The starting design is an antibody Fv that sits against a helical face and a neighboring loop of small ribosomal subunit protein eS17 from Sulfolobales. Its heavy chain (HC) makes most of the contacts, with help from the light chain (LC). All structures and binding effects here are predictions, not measurements, and may be mistaken.

Target sequence: MGNIYTRDIKRIGQEILELYKDKVTTDYEKNKELVRQVVEVYSKKVRNRIAGYITRKAKQAKRAAEVPEDQEVFEE

Starting design: VH: QVQLQESGPGLVKPSQTLSLTCSFSGFSLSSILDAVGWIRQPSGKGLEWLAHIGPEDDTNYNPSLKSRLTISKDTSKNQVSLKITSVTAADTAVYFCAHVRLVLLSLDYWGQGTLVTVSS VL: DIQMTQSTSSLSASVGDRVTITCRASQSVSNLLNWYQQKPGKAVKLLIYYSSRLHSGVPSRFSGSGSGTDYTLTISSLQQEDFATYFCQQSKGRPLTFGQGTKLEIK

In silico complex, binder last:
């Protein structure tokens, strides 16, 4: 059958991003430990997929929040 | 809407096995977010967590009772069962089943409970 | 096991009062603490999860706070329907454990 866990992984990941936004980082290994602490799932593969999802989203959010490096514009 | 309802024997004799069933709707045990748990409350006393069962038959038991407890599920029927062997008067309580969120482990929806009395 | 202690077993208060119920854990539960409301003959209701987050459908007069070992549930203006027993419960450790309850009686 189809992999229903993909939708569940996204739902869990979004909840973690909302609840733990101050603790989620761009470091996969730190995020993996966070998931282990707050989600009860026995499958290491599922935990790793959740950690990967939140890491990717944190990296995306960091890039969107960064101030673009602007070159000075001289006009009179 | 999430709903749960307990079903049990009402009266059980000492040394027998107590069997309880939780029938539920509004969620599925095929999701990795969802589990069903059992909690009991003796008359005038506090709440005691007994067990919960999640996806992939992941079971968690209260260690003080683990030798007497068996939790199982029938995902196609939306049912979870609990058995408690070798019951005594100390097992007289209201038994609740509840939906367990596996993120943060809260018991967010409960059944109304069913009274089980252990008496001769 | 992590023990949860609610130092007050019974409180009396009037409609409109601000009520605070406390809960202490025997070790840090890192905000993995939930509050429940129980009325006789009724299903238990989740009020607060993760120490301070309001569960869906719960009136805003309920709030939770705390960290580490010390947590509180506050009802900002007590209503007649708030007559109930309130339990805290920790999810940091296994077994999951509950406080013994605080019964709120309305005068």
């Amino acid at each position: 059958m189809g992999n229903i866990y993909t939708r569940d992984i996204k739902r869990i990941g979004q909840e973690i991003l909302e609840l733990y936004k101050d603790k989620v980082t761009t470091d996969y290994e730190k995020n993996k430990e966070l998931v282990r602490q707050v989600v009860e799932v026995y499958s290491k593969k599922v935990r790793n997929r959740i950690a990967g999802y939140i890491t990717r989203k944190a990296k995306q959010a960091k890039r969107a929040a960064e101030v673009p490096e602007d070159q000075e514009v001289f006009e009179e | 809407q999430v709903q749960l309802q307990e079903s049990g024997p009402g009266l059980v004799k000492p040394s027998q096995t107590l069997s309880l069933t939780c029938s539920f709707s509004g969620f599925s045990l095929s999701s990795i977010l969802d589990a069903v748990g059992w909690i009991r409350q003796p008359s005038g006393k506090g709440l005691e967590w007994l067990a919960h069962i999640g996806p992939e038959d992941d079971t968690n038991y209260n260690p003080s009772l683990k030798s007497r407890l068996t939790i199982s599920k029938d995902t196609s029927k939306n049912q979870v069962s609990l058995k408690i062997t070798s019951v005594t008067a100390a097992d007289t309580a209201v038994y609740f089943c509840a939906h367990v969120r596996l993120v943060l482990l809260s018991l967010d929806y409960w059944g109304q409970g069913t009274l089980v009395t252990v008496s001769s | 096991d992590i023990q949860m202690t609610q130092s007050t077993s019974s409180l009396s208060a009037s409609v409109g009062d601000r009520v605070t119920i406390t809960c202490r854990a025997s070790q840090s539960v890192s905000n993995l603490l939930n509050w429940y409301q129980q009325k006789p003959g009724k299903a238990v209701k989740l009020l607060i999860y993760y120490s301070s987050r309001l569960h869906s459908g719960v009136p805003s007069r309920f709030s939770g706070s705390g960290s580490g070992t010390d947590y509180t549930l506050t009802i900002s203006s007590l209503q007649q329907e708030d007559f109930a027993t309130y339990f805290c419960q920790q999810s940091k450790g296994r077994p999951l454990t509950f406080g013994q309850g605080t019964k709120l009686e309305i005068k």

Numbering runs sequentially along each chain, not by an antibody scheme. CDR-H1 lies on the target helix bearing D8, R11 and I12, while CDR-H3 forms backbone hydrogen bonds with target V38 and E40. CDR-H2 faces the target loop around E40 and Y42, and the LC reaches target L19, Y20 and E40. This design is our first baseline.

## Tyrosine at HC 52

In CDR-H2, HC H52 rests against target E40 and hydrogen bonds to it. What happens with H to Y at position 52?

The design scores below the baseline. The tyrosine cannot be placed reliably, so a poor fit for the larger ring is only a guess.

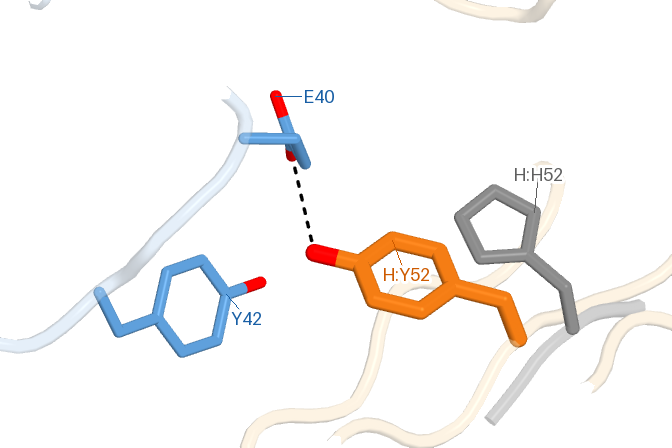
H to Y at HC position 52, with the old side chain in gray, the new one in orange, and target E40 and Y42 in blue. Dashes in these pictures mark polar contacts in a single prediction; the discussion ignores those that don't recur across predictions.

## Tyrosine at HC 105

HC L105, in CDR-H3, also leans on target E40. How does L to Y at position 105 fare?

It scores below the baseline, and leucine stays. The modelled pose is too uncertain to explain why.

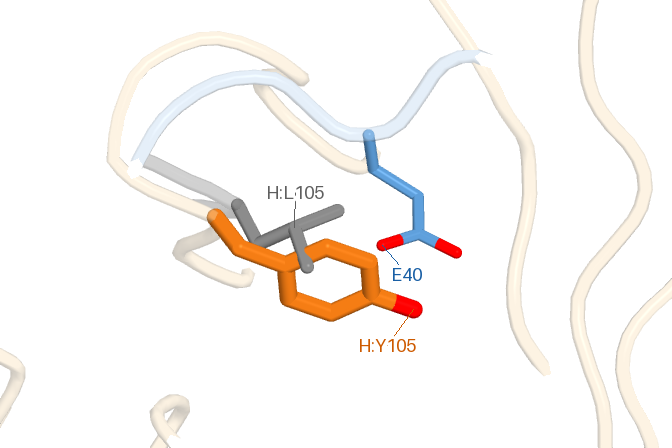
L to Y at HC position 105, beside target E40.

## Valine at HC 33

In CDR-H1, HC L33 lies against target R11 and I12. What would you expect from L to V at position 33?

This design scores about level with the baseline, which stands. Valine touches target D8 and I12, and LC Y50 picks up target L19, so the changes may roughly cancel.

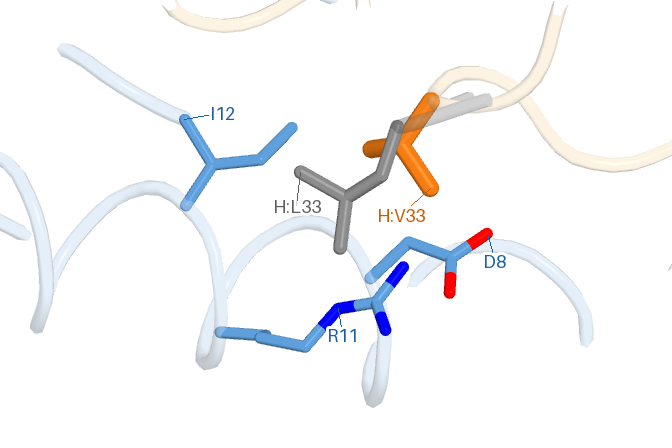
L to V at HC position 33, with target D8, R11 and I12.

## Phenylalanine at HC 58

HC D58, in CDR-H2, touches target Y42. What does D to F at position 58 do?

The design scores above the baseline and replaces it. The ring spreads across target E40, V41 and Y42. HC I32, P55 and E56 also meet Y42, although E56 loses its hydrogen bond to target Y5. A broad, neutral surface probably suits this loop better than a negative charge near E40.

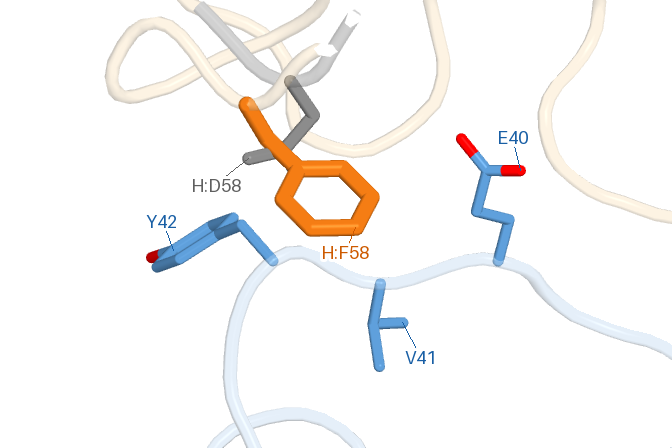
D to F at HC position 58, with target E40, V41 and Y42.

## Asparagine at HC 52

HC H52 still touches and hydrogen bonds to target E40. Where does H to N at position 52, a smaller polar choice, land?

It scores below the baseline. Asparagine makes no lasting contact with the target, perhaps because its amide falls short of E40.

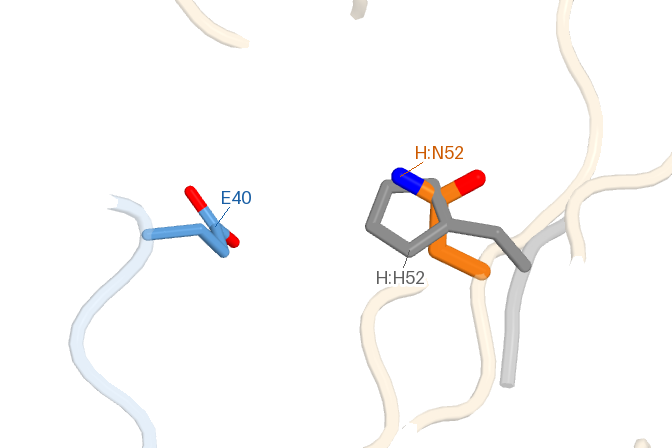
H to N at HC position 52, near target E40.

## Alanine at LC 53

Over in CDR-L2, LC R53 rests on target L19. What follows from R to A at position 53?

The design scores much like the baseline, so arginine is kept. Alanine has no consistent target contact, which suggests that the arginine's contact contributes little.

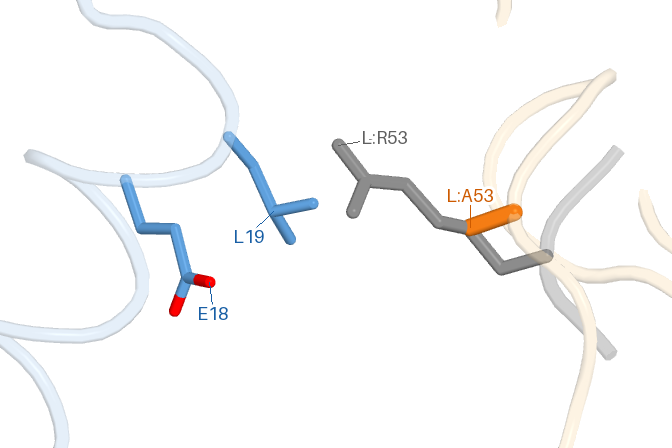
R to A at LC position 53, with target E18 and L19.

## Tyrosine at HC 104

In CDR-H3, the backbone of HC L104 hydrogen bonds to that of target V38. What about L to Y at position 104?

This mutation scores far below the baseline. The backbone bond survives, tyrosine meets target L19 and Y20, and LC L32 reaches V38. These contacts do not explain the drop, though the bulky ring may strain the fit.

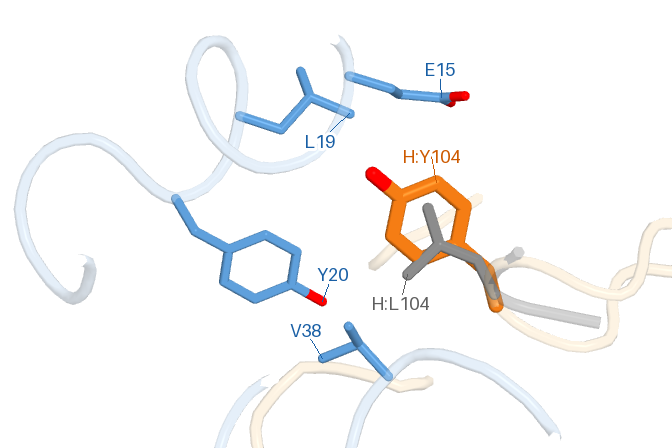
L to Y at HC position 104, with target E15, L19, Y20 and V38.

## Arginine at HC 60

HC N60, in CDR-H2, hydrogen bonds to target E40. How does adding a positive charge, N to R at position 60, play out?

The design scores about even with the baseline and is set aside. Arginine lies against E40 and forms a salt bridge with it, while HC E56 regains its bond to target Y5. Since LC R94 already pairs with E40, another charge may add little.

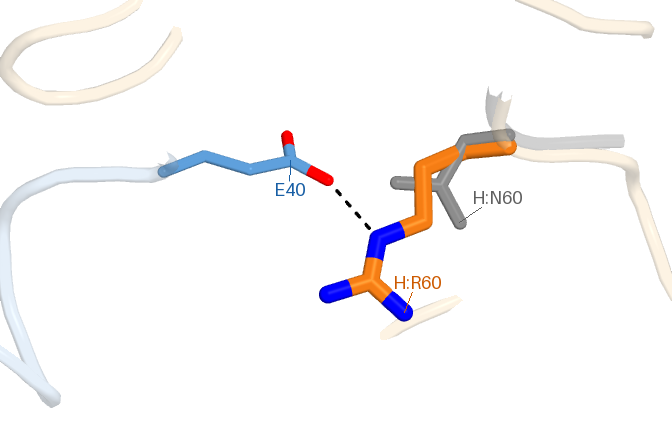
N to R at HC position 60, beside target E40.

## Glycine at HC 52

Suppose we remove the HC H52 side chain that contacts and hydrogen bonds to target E40. What comes of H to G at position 52?

It scores far below the baseline. No dependable pose emerges, but glycine cannot supply histidine's bond and may also loosen the loop. With tyrosine and asparagine falling short too, both shape and bonding seem to matter here.

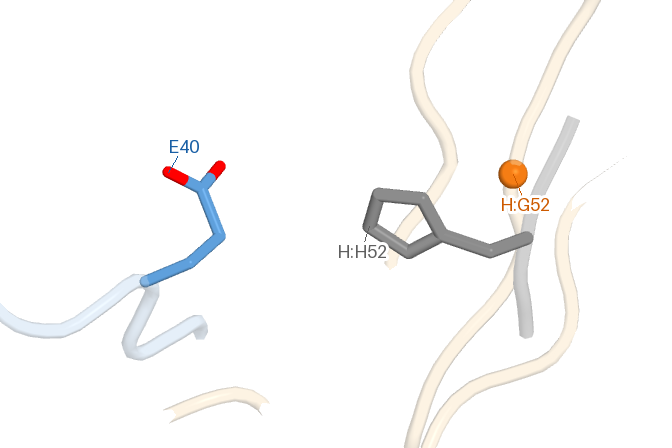
H to G at HC position 52, near target E40.

## Alanine at HC 55

HC P55, in CDR-H2, sits against target Y42. How does P to A at position 55 compare?

Scoring above the baseline, this design takes its place. Alanine only grazes target Y5 and Y42, but HC E56 recovers its hydrogen bond to Y5 and HC L104 reaches target L19. Releasing proline's backbone constraint may let the interface settle.

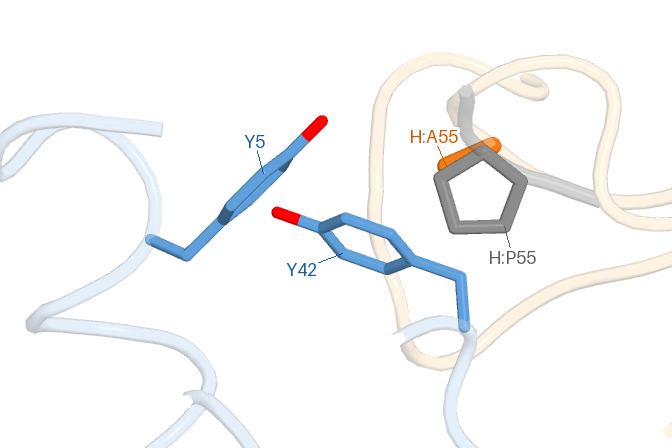
P to A at HC position 55, with target Y5 and Y42.

## Valine at HC 104

HC L104 now touches target L19, Y20 and V38 and keeps its backbone bond to V38. What is your guess for L to V at position 104?

The design scores above the baseline and is carried forward. Valine retains just the L19 contact and the backbone bond. HC L105 also leaves target E40, and LC Y50 loses a hydrogen bond to target Y20. Lost contacts hardly explain a gain, but a compact, beta-branched residue may favor the extended backbone that pairs with V38.

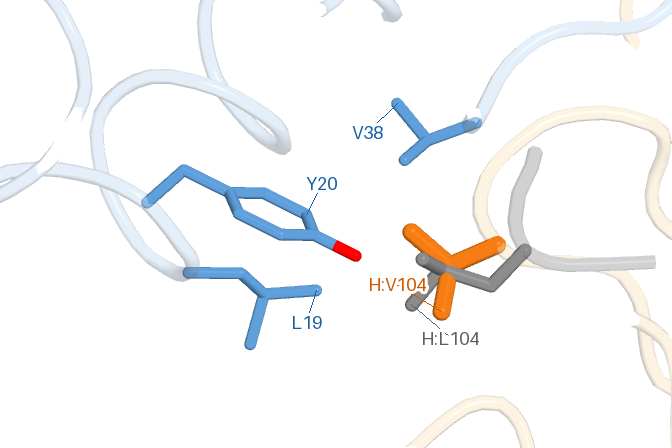
L to V at HC position 104, with target L19, Y20 and V38.

## Arginine at HC 58

HC F58 covers target E40, V41 and Y42. With that glutamate nearby, how does F to R at position 58 do?

It scores far below the baseline. Arginine touches only Y42 and forms no salt bridge with E40. Residues of either charge trail phenylalanine, which points to the ring's broad packing as the useful feature.

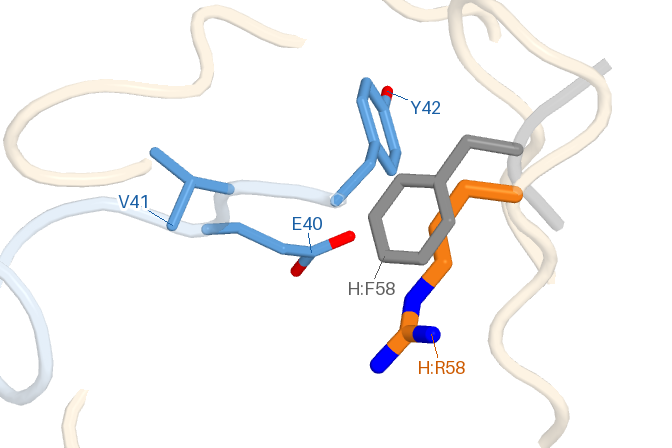
F to R at HC position 58, with target E40, V41 and Y42.

## Valine at HC 55

HC A55 just brushes target Y5 and Y42. What does the extra bulk of A to V at position 55 bring?

The design scores on a par with the baseline, and alanine remains. Valine packs more fully against both tyrosines, so the earlier gain probably reflects losing proline more than the size of its replacement.

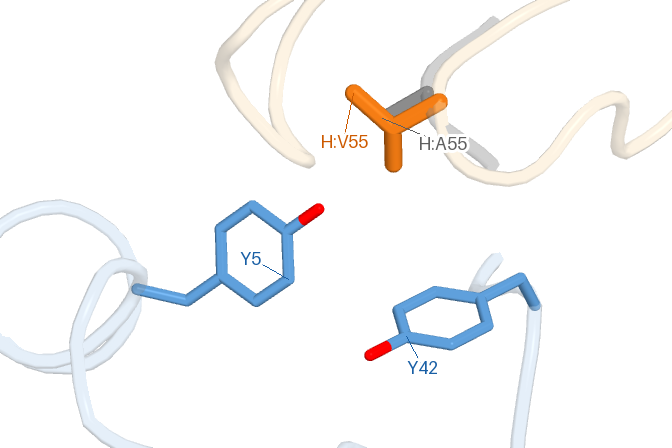
A to V at HC position 55, with target Y5 and Y42.

## Phenylalanine at HC 33

HC L33 still rests on target R11 and I12. Where would you place L to F at position 33?

This one scores below the baseline. Phenylalanine touches the same residues, and HC V104 gains target Y20, leaving the loss unexplained. The ring may fit the helix less comfortably than leucine or valine.

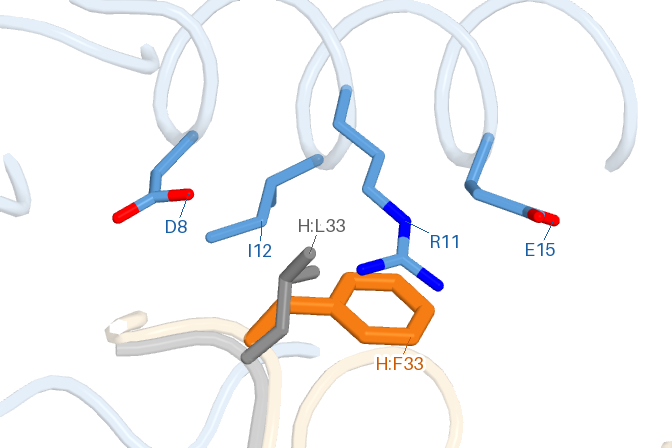
L to F at HC position 33, with target D8, R11, I12 and E15.

## Tryptophan at HC 104

HC V104 touches target L19 and shares a backbone bond with target V38. What happens with V to W at position 104?

The design scores far below the baseline. Tryptophan keeps the backbone bond, contacts target E15, L19, Y20 and V38, and hydrogen bonds to E15. Elsewhere, HC L105 meets target E40, LC L32 meets V38, and LC Y50 bonds to Y20. As with tyrosine, accommodating a large ring may cost more than the added contacts repay.

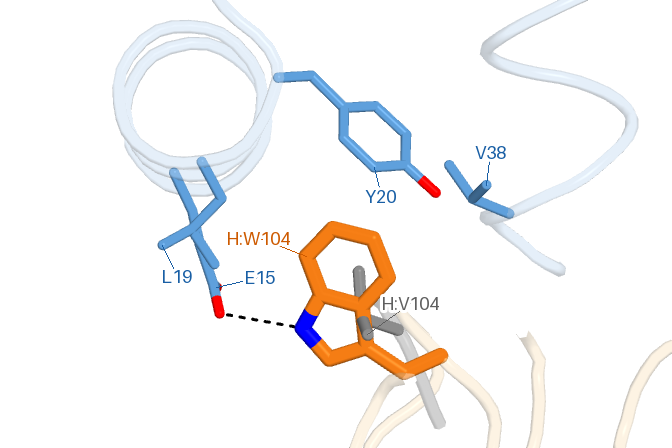
V to W at HC position 104, with target E15, L19, Y20 and V38.

## What this target wants

The best design carries three HC mutations: D to F at position 58, P to A at position 55 and L to V at position 104. It scores far above the start, and its interface is predicted with confidence.

Best design: VH: QVQLQESGPGLVKPSQTLSLTCSFSGFSLSSILDAVGWIRQPSGKGLEWLAHIGAEDFTNYNPSLKSRLTISKDTSKNQVSLKITSVTAADTAVYFCAHVRLVVLSLDYWGQGTLVTVSS VL: DIQMTQSTSSLSASVGDRVTITCRASQSVSNLLNWYQQKPGKAVKLLIYYSSRLHSGVPSRFSGSGSGTDYTLTISSLQQEDFATYFCQQSKGRPLTFGQGTKLEIK

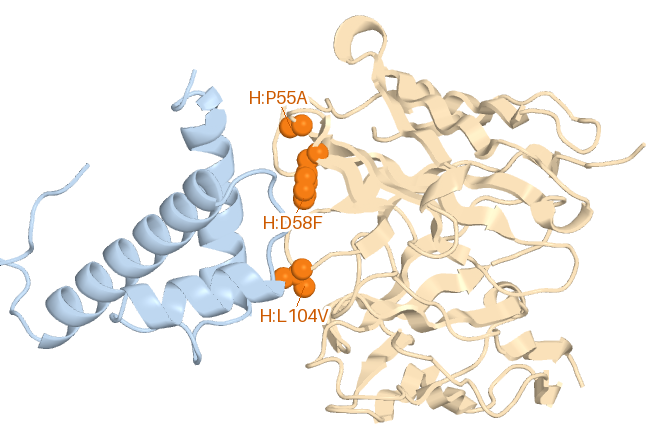
The whole final complex, with the target in pale blue, the binder in pale orange and the side chains that differ from the start as orange spheres.

At the target loop from E40 to Y42, the predictions favor histidine at HC 52, phenylalanine at HC 58, and alanine or valine over proline at HC 55. In CDR-H3 they favor a compact valine at HC 104, which joins HC L102 in pairing with the target backbone. On the helix, an aliphatic residue suits HC 33.

The modelled interface also retains contacts from positions left untested: HC S31 and I32 on target D8, HC V103 on target I12 and V39, and salt bridges from HC R101 to target E15 and from LC R94 to target E40.

The predictions disfavor aromatic rings at HC 33, 104 and 105, a charge at HC 58, and replacing HC H52. On this surface, more contacts do not reliably mean stronger predicted binding.